# Mutating a nanobody against a VapC family toxin

A lysine at the end of a helix stands out on this target, a bacterial VapC family toxin from a type II toxin-antitoxin system. The starting nanobody surrounds it with hydrogen bonds and a salt bridge. All structures and binding outcomes here are predicted, and none is measured.

Target: MIVADTHLIAYLAMPSPYTEEAERLLVRDPEWVAPVLWRSEFRNALALYLRKGLIRFEQALDIQAEMESLFQGKEYEVASLDVLSLIN

Starting binder: QVKLQESGGGLVQPGESLTLSCAVSVRTFSDYALGWYRQAPGKQREMVASILSGGSTNYLDSVKGRFTVSRDNTKNTVKLQMNSLKPEDTAIYYCNALRLVPGGYEDYWGQGTQVTVSS

The predicted pose of the binder on its target:
């Protein structure tokens, strides 16, 4: 099981020199999980790429749908109290 | 210290060509999405051409077929070949480098280079 952060998710979704490496890691260990917050962080990254013209709107929709499908049922929640405990 | 230095701007006549170049002083240049933006007086800055770290390109519709963006990861440069220049292409052209990092992003801009196409 791999706990994915926004960087790893971005490498899978957006063309980069690291995309093949991330794809190989997914084949080797297909049990990726991400905290539910990944959705908001990833949408912020997509919005940034759109505002800067790095991707087109249709690309952003496809990328978002792909990544949401990839992590369907593989997301975990962190209770608000648990988050405060970790900060302390 | 990250620096982006554009070069290759100037005054040309309609139909002529220019090549803009941008030297980007970063450690891992291949990680960056690179772009050329332009701003004419009184207008908003607009994306002209972009090239992602994986090589995928996008262009402003009005420059498609005339402009070509390319990157050289061994020289840490991004170039914009501008053919069939029109007076409407007159602007300051800016180089941009962007990458995602833990907790945010890096977003670096050059100082700009003037391109003037005489009418």
């Amino acid at each position: 099981m791999i706990v994915a952060d926004t960087h790893l998710i971005a490498y899978l979704a957006m063309p980069s020199p690291y995309t093949e490496e991330a794809e190989r890691l997914l084949v080797r260990d297909p049990e990726w999980v991400a905290p539910v917050l990944w959705r908001s962080e990833f949408r912020n990254a997509l919005a940034l790429y759109l505002r800067k013209g790095l991707i087109r709107f249709e690309q952003a929709l496809d990328i978002q749908a792909e990544m949401e499908s990839l992590f369907q049922g593989k997301e975990y929640e962190v209770a608000s109290l648990d988050v405060l405990s970790l900060i302390n | 210290q990250v620096k982006l230095q554009e070069s290759g701007g100037g005054l040309v006549q309609p139909g002529e060509s220019l090549t803009l170049s941008c030297a980007v002083s970063v450690r891992t240049f291949s990680d960056y999405a690179l772009g050329w933006y332009r701003q004419a007086p009184g207008k908003q800055r607009e994306m002209v051409a972009s090239i992602l770290s994986g090589g995928s390109t996008n262009y402003l519709d009005s420059v498609k077929g005339r402009f070509t963006v390319s990157r050289d990861n061994t020289k840490n440069t991004v170039k914009l070949q501008m053919n069939s220049l029109k007076p409407e292409d007159t602007a300051i052209y800016y180089c941009n480098a962007l990458r995602l990092v833990p907790g945010g992003y890096e977003d670096y801009w050059g100082q700009g280079t003037q391109v003037t196409v005489s009418s």

Residues are numbered sequentially along each chain, not by an antibody scheme. The lysine is target K52, held by binder Y37, N96 and D107. Binder CDR2 lies along the target's P15–P17 loop and L54, while CDR3 reaches target H7, L48 and Y49. Each mutant is built on the baseline, the best design so far, and compared with it.

## 1. A33I and L52I

With A33I and L52I in place, the binder is predicted to outperform the baseline. In CDR1, A33 only grazes target L54, whereas the larger I33 rests against both L54 and Y49. In CDR2, I52 trades target P15 and L54 for S16. The pose shifts, adding a backbone hydrogen bond between binder L100 and target Y11. Better hydrophobic filling may explain the gain, and both mutations enter the baseline.

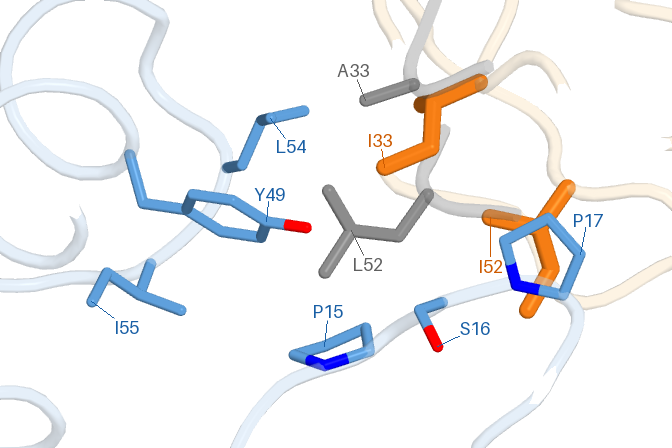
A33I and L52I near target P15, S16, Y49 and L54, with old side chains gray, new ones orange and target residues blue. Throughout, dashed lines are the polar contacts of just the one model drawn; the description keeps to bonds found in a majority of the models.

## 2. Y32S and Y105E

Two changes are made, Y32S and Y105E, and the predicted outcome is a decline. Binder position 32 skims target P17 either way, and CDR3 position 105 still meets target L48. A charged glutamate may suit that leucine less than tyrosine does, but the contacts do not settle the cause. Neither mutation is kept.

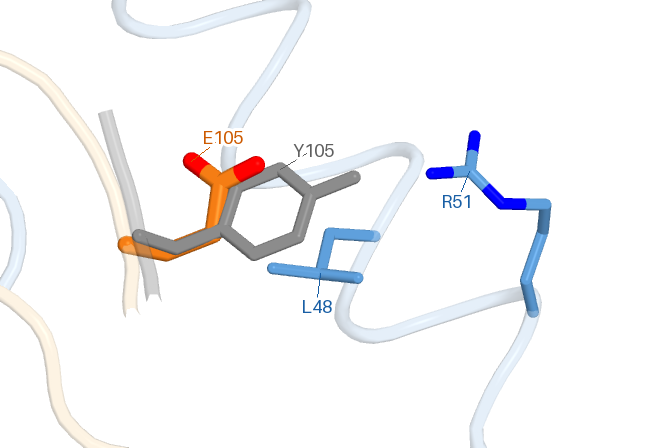
Y105E beside target L48 and R51.

## 3. S50T and G54N

S50T and G54N leave the nanobody a stronger binder in the prediction. Threonine's extra methyl group plausibly turns a glancing CDR2 contact with target L54 into real packing. Binder position 54 has no steady partner before or after, but nearby I52 gains target P15 and P17. Both mutations carry forward.

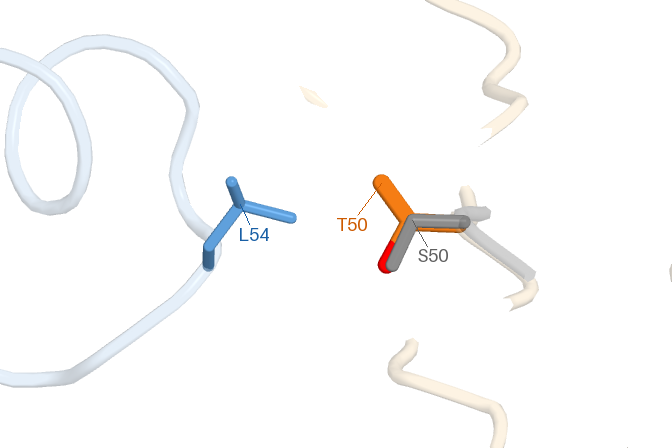
S50T beside target L54.

## 4. D31E and D107E

Due to D31E and D107E, the modelled interaction is severely undermined. Binder E31 keeps the hydrogen bond to target Y18, and E107 keeps the salt bridge to target K52, although binder I52 loses target P17. The longer acids may fit less comfortably, but these small contact changes hardly explain so large a drop. The baseline stands.

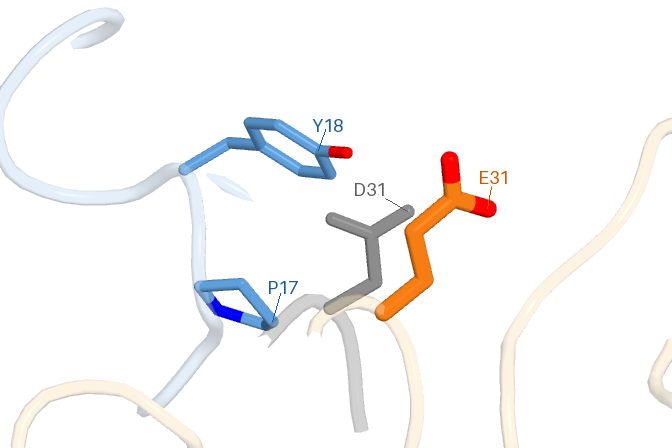
D31E beside target P17 and Y18.

## 5. S30T, T50Q and P102M

With S30T, T50Q and P102M in place, the binder is predicted to fall far short of the baseline. No reliable complex emerges, so the new contacts are unknown. The mutations alter a faint contact with target P17, the compact threonine against target L54 and the rigid proline against target H7. All are dropped.

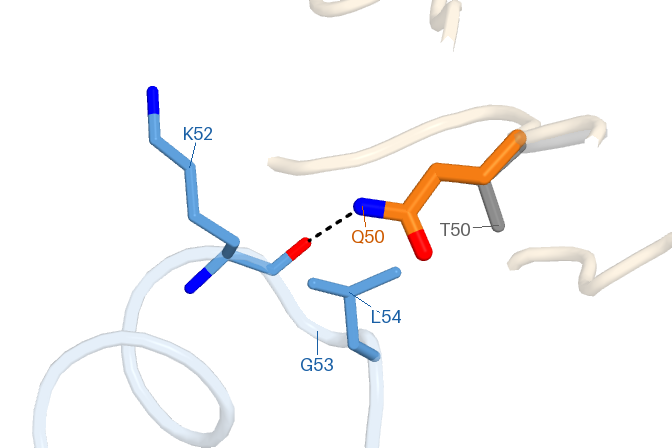
T50Q near target K52, G53 and L54.

## 6. D31N and L100I

The mutations are D31N and L100I, and computed binding declines steeply. The mutant's placement is too uncertain to read. In the baseline, binder D31 hydrogen-bonds to target Y18, and L100 lies against target Y11 and Y49. Losing the charge or moving the side-chain branch could each be responsible. Neither is kept.

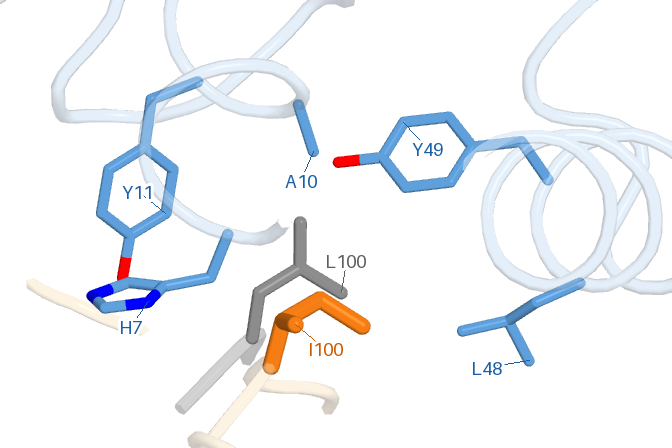
L100I, overlaid on the earlier pose, near target H7, Y11 and Y49.

## 7. D31N, L98S and Y105K

D31N, L98S and Y105K leave a much weaker predicted binder, again without a trustworthy pose. Serine removes most of the hydrophobic side chain that meets target L48 and K52, and K105 puts a positive charge near an already basic helix. D31N recurs, but never alone, so its share is unclear. The baseline is unchanged.

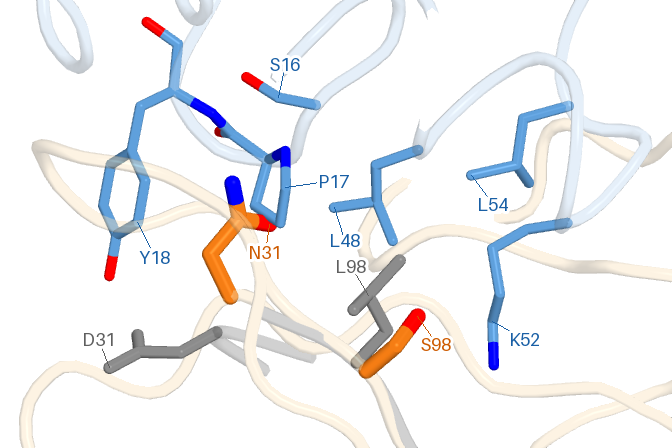
D31N and L98S, overlaid on the earlier pose, near target Y18, L48 and K52.

## 8. P102Q and Y105Q

After P102Q and Y105Q, the predicted interaction is essentially undisturbed. Binder Q102 stays against target H7 and adds a hydrogen bond involving the backbone, while Q105 still meets target L48. Binder L100 loses its packing with target Y11. Neither original ring appears essential, but with no gain the baseline stays.

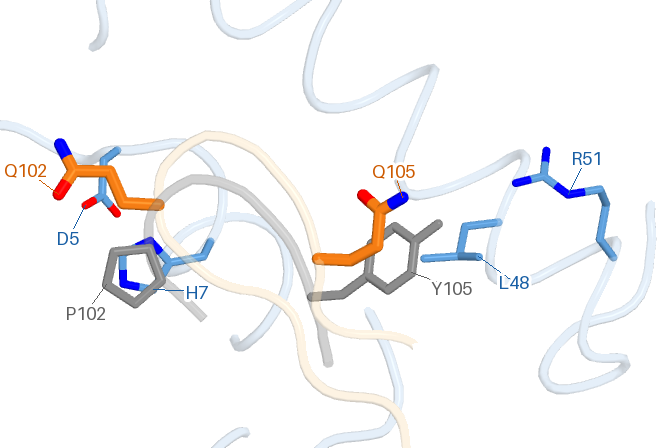
P102Q and Y105Q near target H7, L48 and R51.

## 9. S53G, N58Y and L98W

With S53G, N58Y and L98W in place, the binder is expected to outperform the baseline. Binder W98 keeps leucine's contacts with target L48 and K52 and extends to Y49 and L54. Y58 exchanges a hydrogen bond to the target G53 backbone for packing against P15 and L54. Binder position 53 still only brushes target P17.

Binder I33 lets go of target L54, and L100 of Y11 and Y49. The broad aromatic rings probably more than compensate by covering nonpolar surface, though neither is tested alone. All three mutations join the baseline.

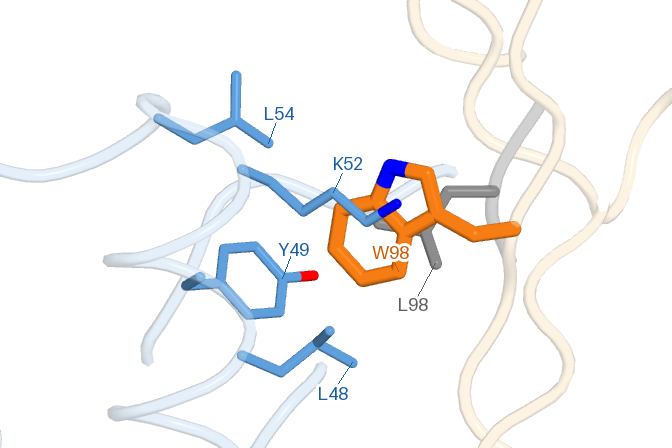
L98W among target L48, Y49, K52 and L54.

## 10. N54H, L100Q and V101T

The binder receives N54H, L100Q and V101T, and the predicted result is a decline. H54 settles against target P17, and T101 gains a backbone hydrogen bond with target H7. However, Q100 only grazes target H7, A10 and A45, where leucine sat firmly against H7. That lost nonpolar contact may outweigh the additions. None is kept.

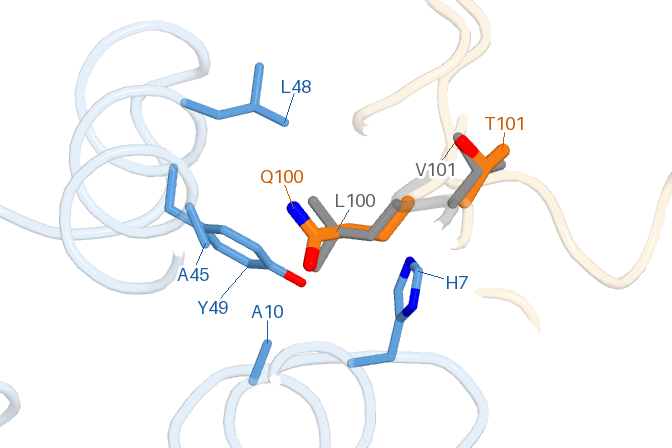
L100Q and V101T near target H7, A10 and A45.

## 11. V101Y and G103K

V101Y and G103K leave the nanobody a far weaker binder by prediction, with no dependable pose. Binder V101 had only slight contact with target H7, and G103 had no steady partner. Added bulk or the loss of glycine's flexibility may disturb the shape of CDR3. Both are discarded.

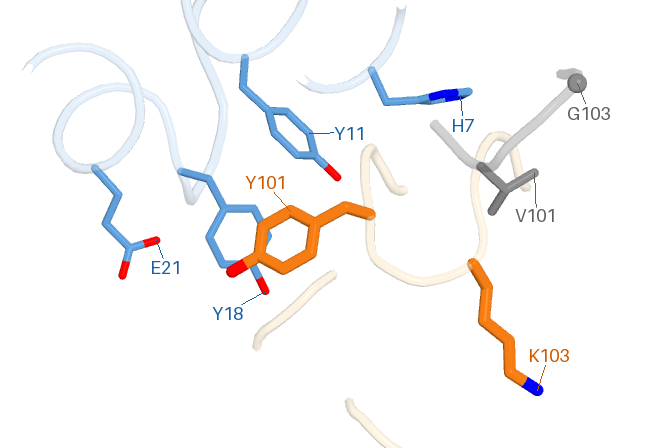
V101Y and G103K, overlaid on the earlier pose, near target H7, Y11, Y18 and E21.

## 12. I52L and Y58R

Due to I52L and Y58R, the computed interaction is badly undermined. The pose shifts, and binder L52 keeps target P15 and S16 but loses P17. R58 touches target L54 and hydrogen-bonds to its backbone, yet gives up P15. Thinner coverage of the prolines is a plausible cause. The baseline holds.

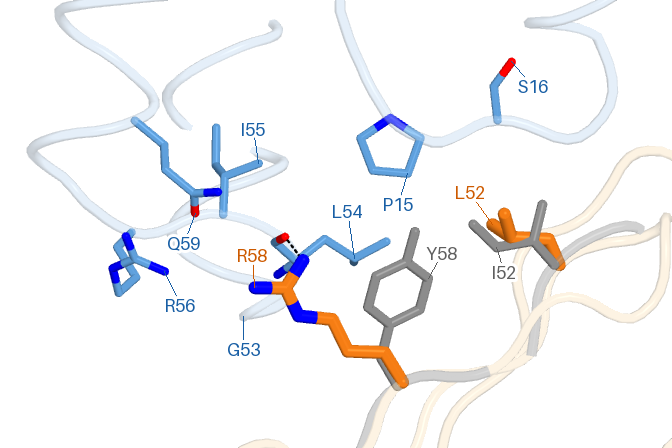
I52L and Y58R near target P15, S16, L54 and R56.

## 13. Y58D, N96R and Y105F

With Y58D, N96R and Y105F in place, the binder is predicted to underperform the baseline by a wide margin. No credible arrangement is found. D58 replaces a ring on nonpolar surface with a charge, and R96 puts a positive group where asparagine hydrogen-bonded to target K52. Both seem harsher than removing the hydroxyl from Y105. None carries forward.

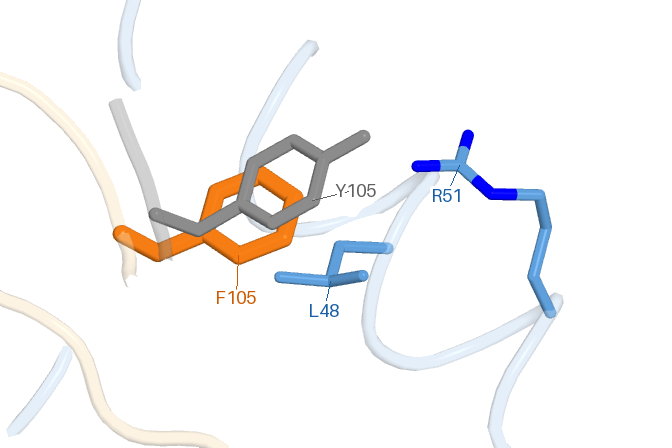
Y105F, overlaid on the earlier pose, beside target L48 and R51.

## 14. G53S, N54D and W98L

The changes are G53S, N54D and W98L, and predicted binding declines sharply. Binder S53 skims target P17 as glycine did, and D54 has no steady partner. L98 retains target L48 and K52 but loses Y49 and L54, which binder L100 and I33 respectively pick up. This supports a role for tryptophan without isolating it. The baseline remains.

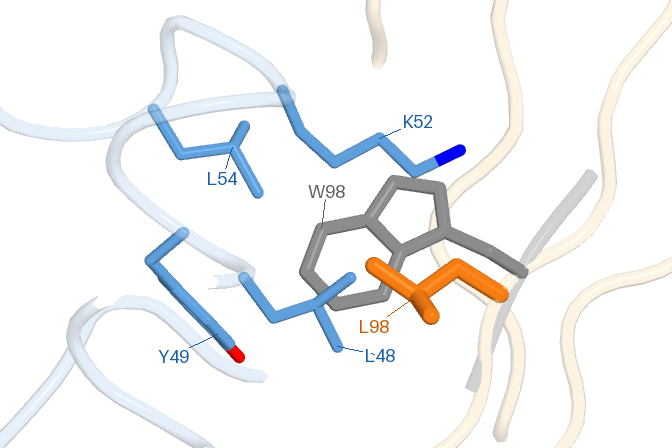
W98L among target L48, Y49, K52 and L54.

## 15. I52W, N54Q and Y58L

I52W, N54Q and Y58L leave a much weaker binder in the model. W52 reaches target L54 but loses P15, while L58 loses P15 and nearly loses L54. Q54 moves against target P17 and Y18, and binder D31 loses its hydrogen bond to Y18. Uncovering P15 and breaking that bond may both cost binding. All three are dropped.

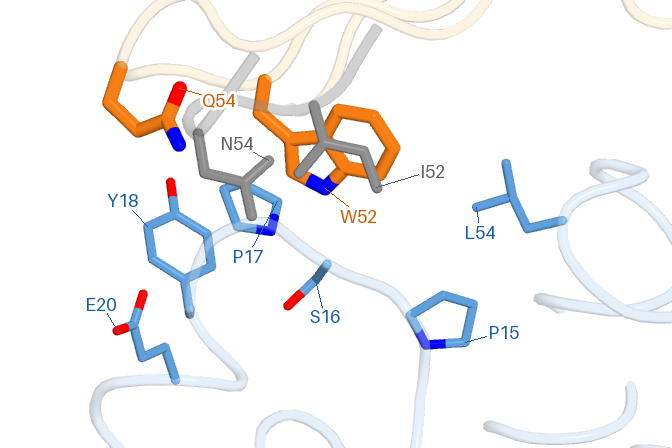
I52W and N54Q near target P15, P17, Y18 and L54.

## 16. Y58R and Y105F

Due to Y58R and Y105F, the predicted interaction is strongly undermined. Binder F105 keeps the contact with target L48. R58 again hydrogen-bonds to the target L54 backbone and loses P15, and here it sits near the like-charged target R56. Arginine is the likelier culprit, since both mutants carrying it fare badly. Neither mutation is kept.

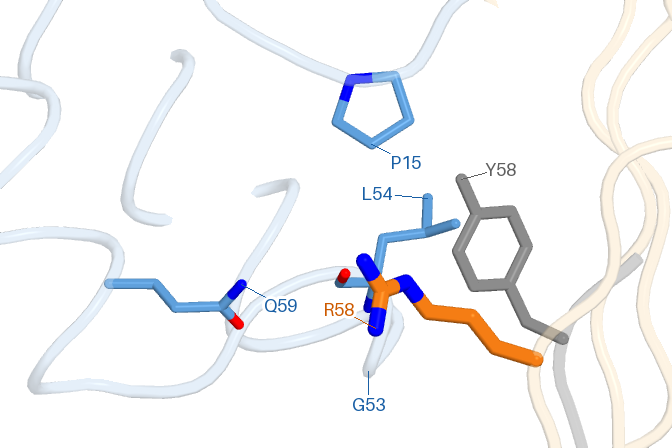
Y58R near target P15, G53 and L54.

## The resulting design

The best design is mutant 9, carrying A33I, S50T, L52I, S53G, G54N, N58Y and L98W. It is predicted to bind far better than the start, with moderate confidence in the modelled interface.

Final binder: QVKLQESGGGLVQPGESLTLSCAVSVRTFSDYILGWYRQAPGKQREMVATIIGNGSTYYLDSVKGRFTVSRDNTKNTVKLQMNSLKPEDTAIYYCNAWRLVPGGYEDYWGQGTQVTVSS

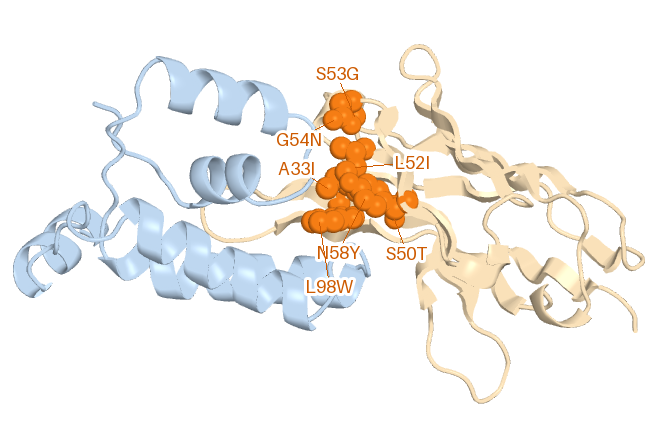
The final complex, with the target pale blue, the binder pale orange and side chains that differ from the start as orange spheres.

## What this target wants

The predictions favor broad nonpolar coverage around a few polar anchors. Target K52 pairs with hydrogen-bonding Y37 and N96 and acidic D107 on the binder, while target Y18 pairs with binder D31. Tryptophan at binder position 98 spans target L48, Y49, K52 and L54, and tyrosine at 58 bridges target P15 and L54. Compact, branched I33, T50 and I52 fill in against the proline loop and target L54, and binder L100 rests against target H7. Binder positions 102 and 105 tolerate glutamine together.

The predictions disfavor charge or a smaller side chain at binder position 58, shrinking 98, lengthening the anchoring aspartates and adding bulk at 101 and 103. Extra hydrogen bonds do not appear to repay lost packing. Because every mutant combines mutations, these preferences for individual positions remain inferences.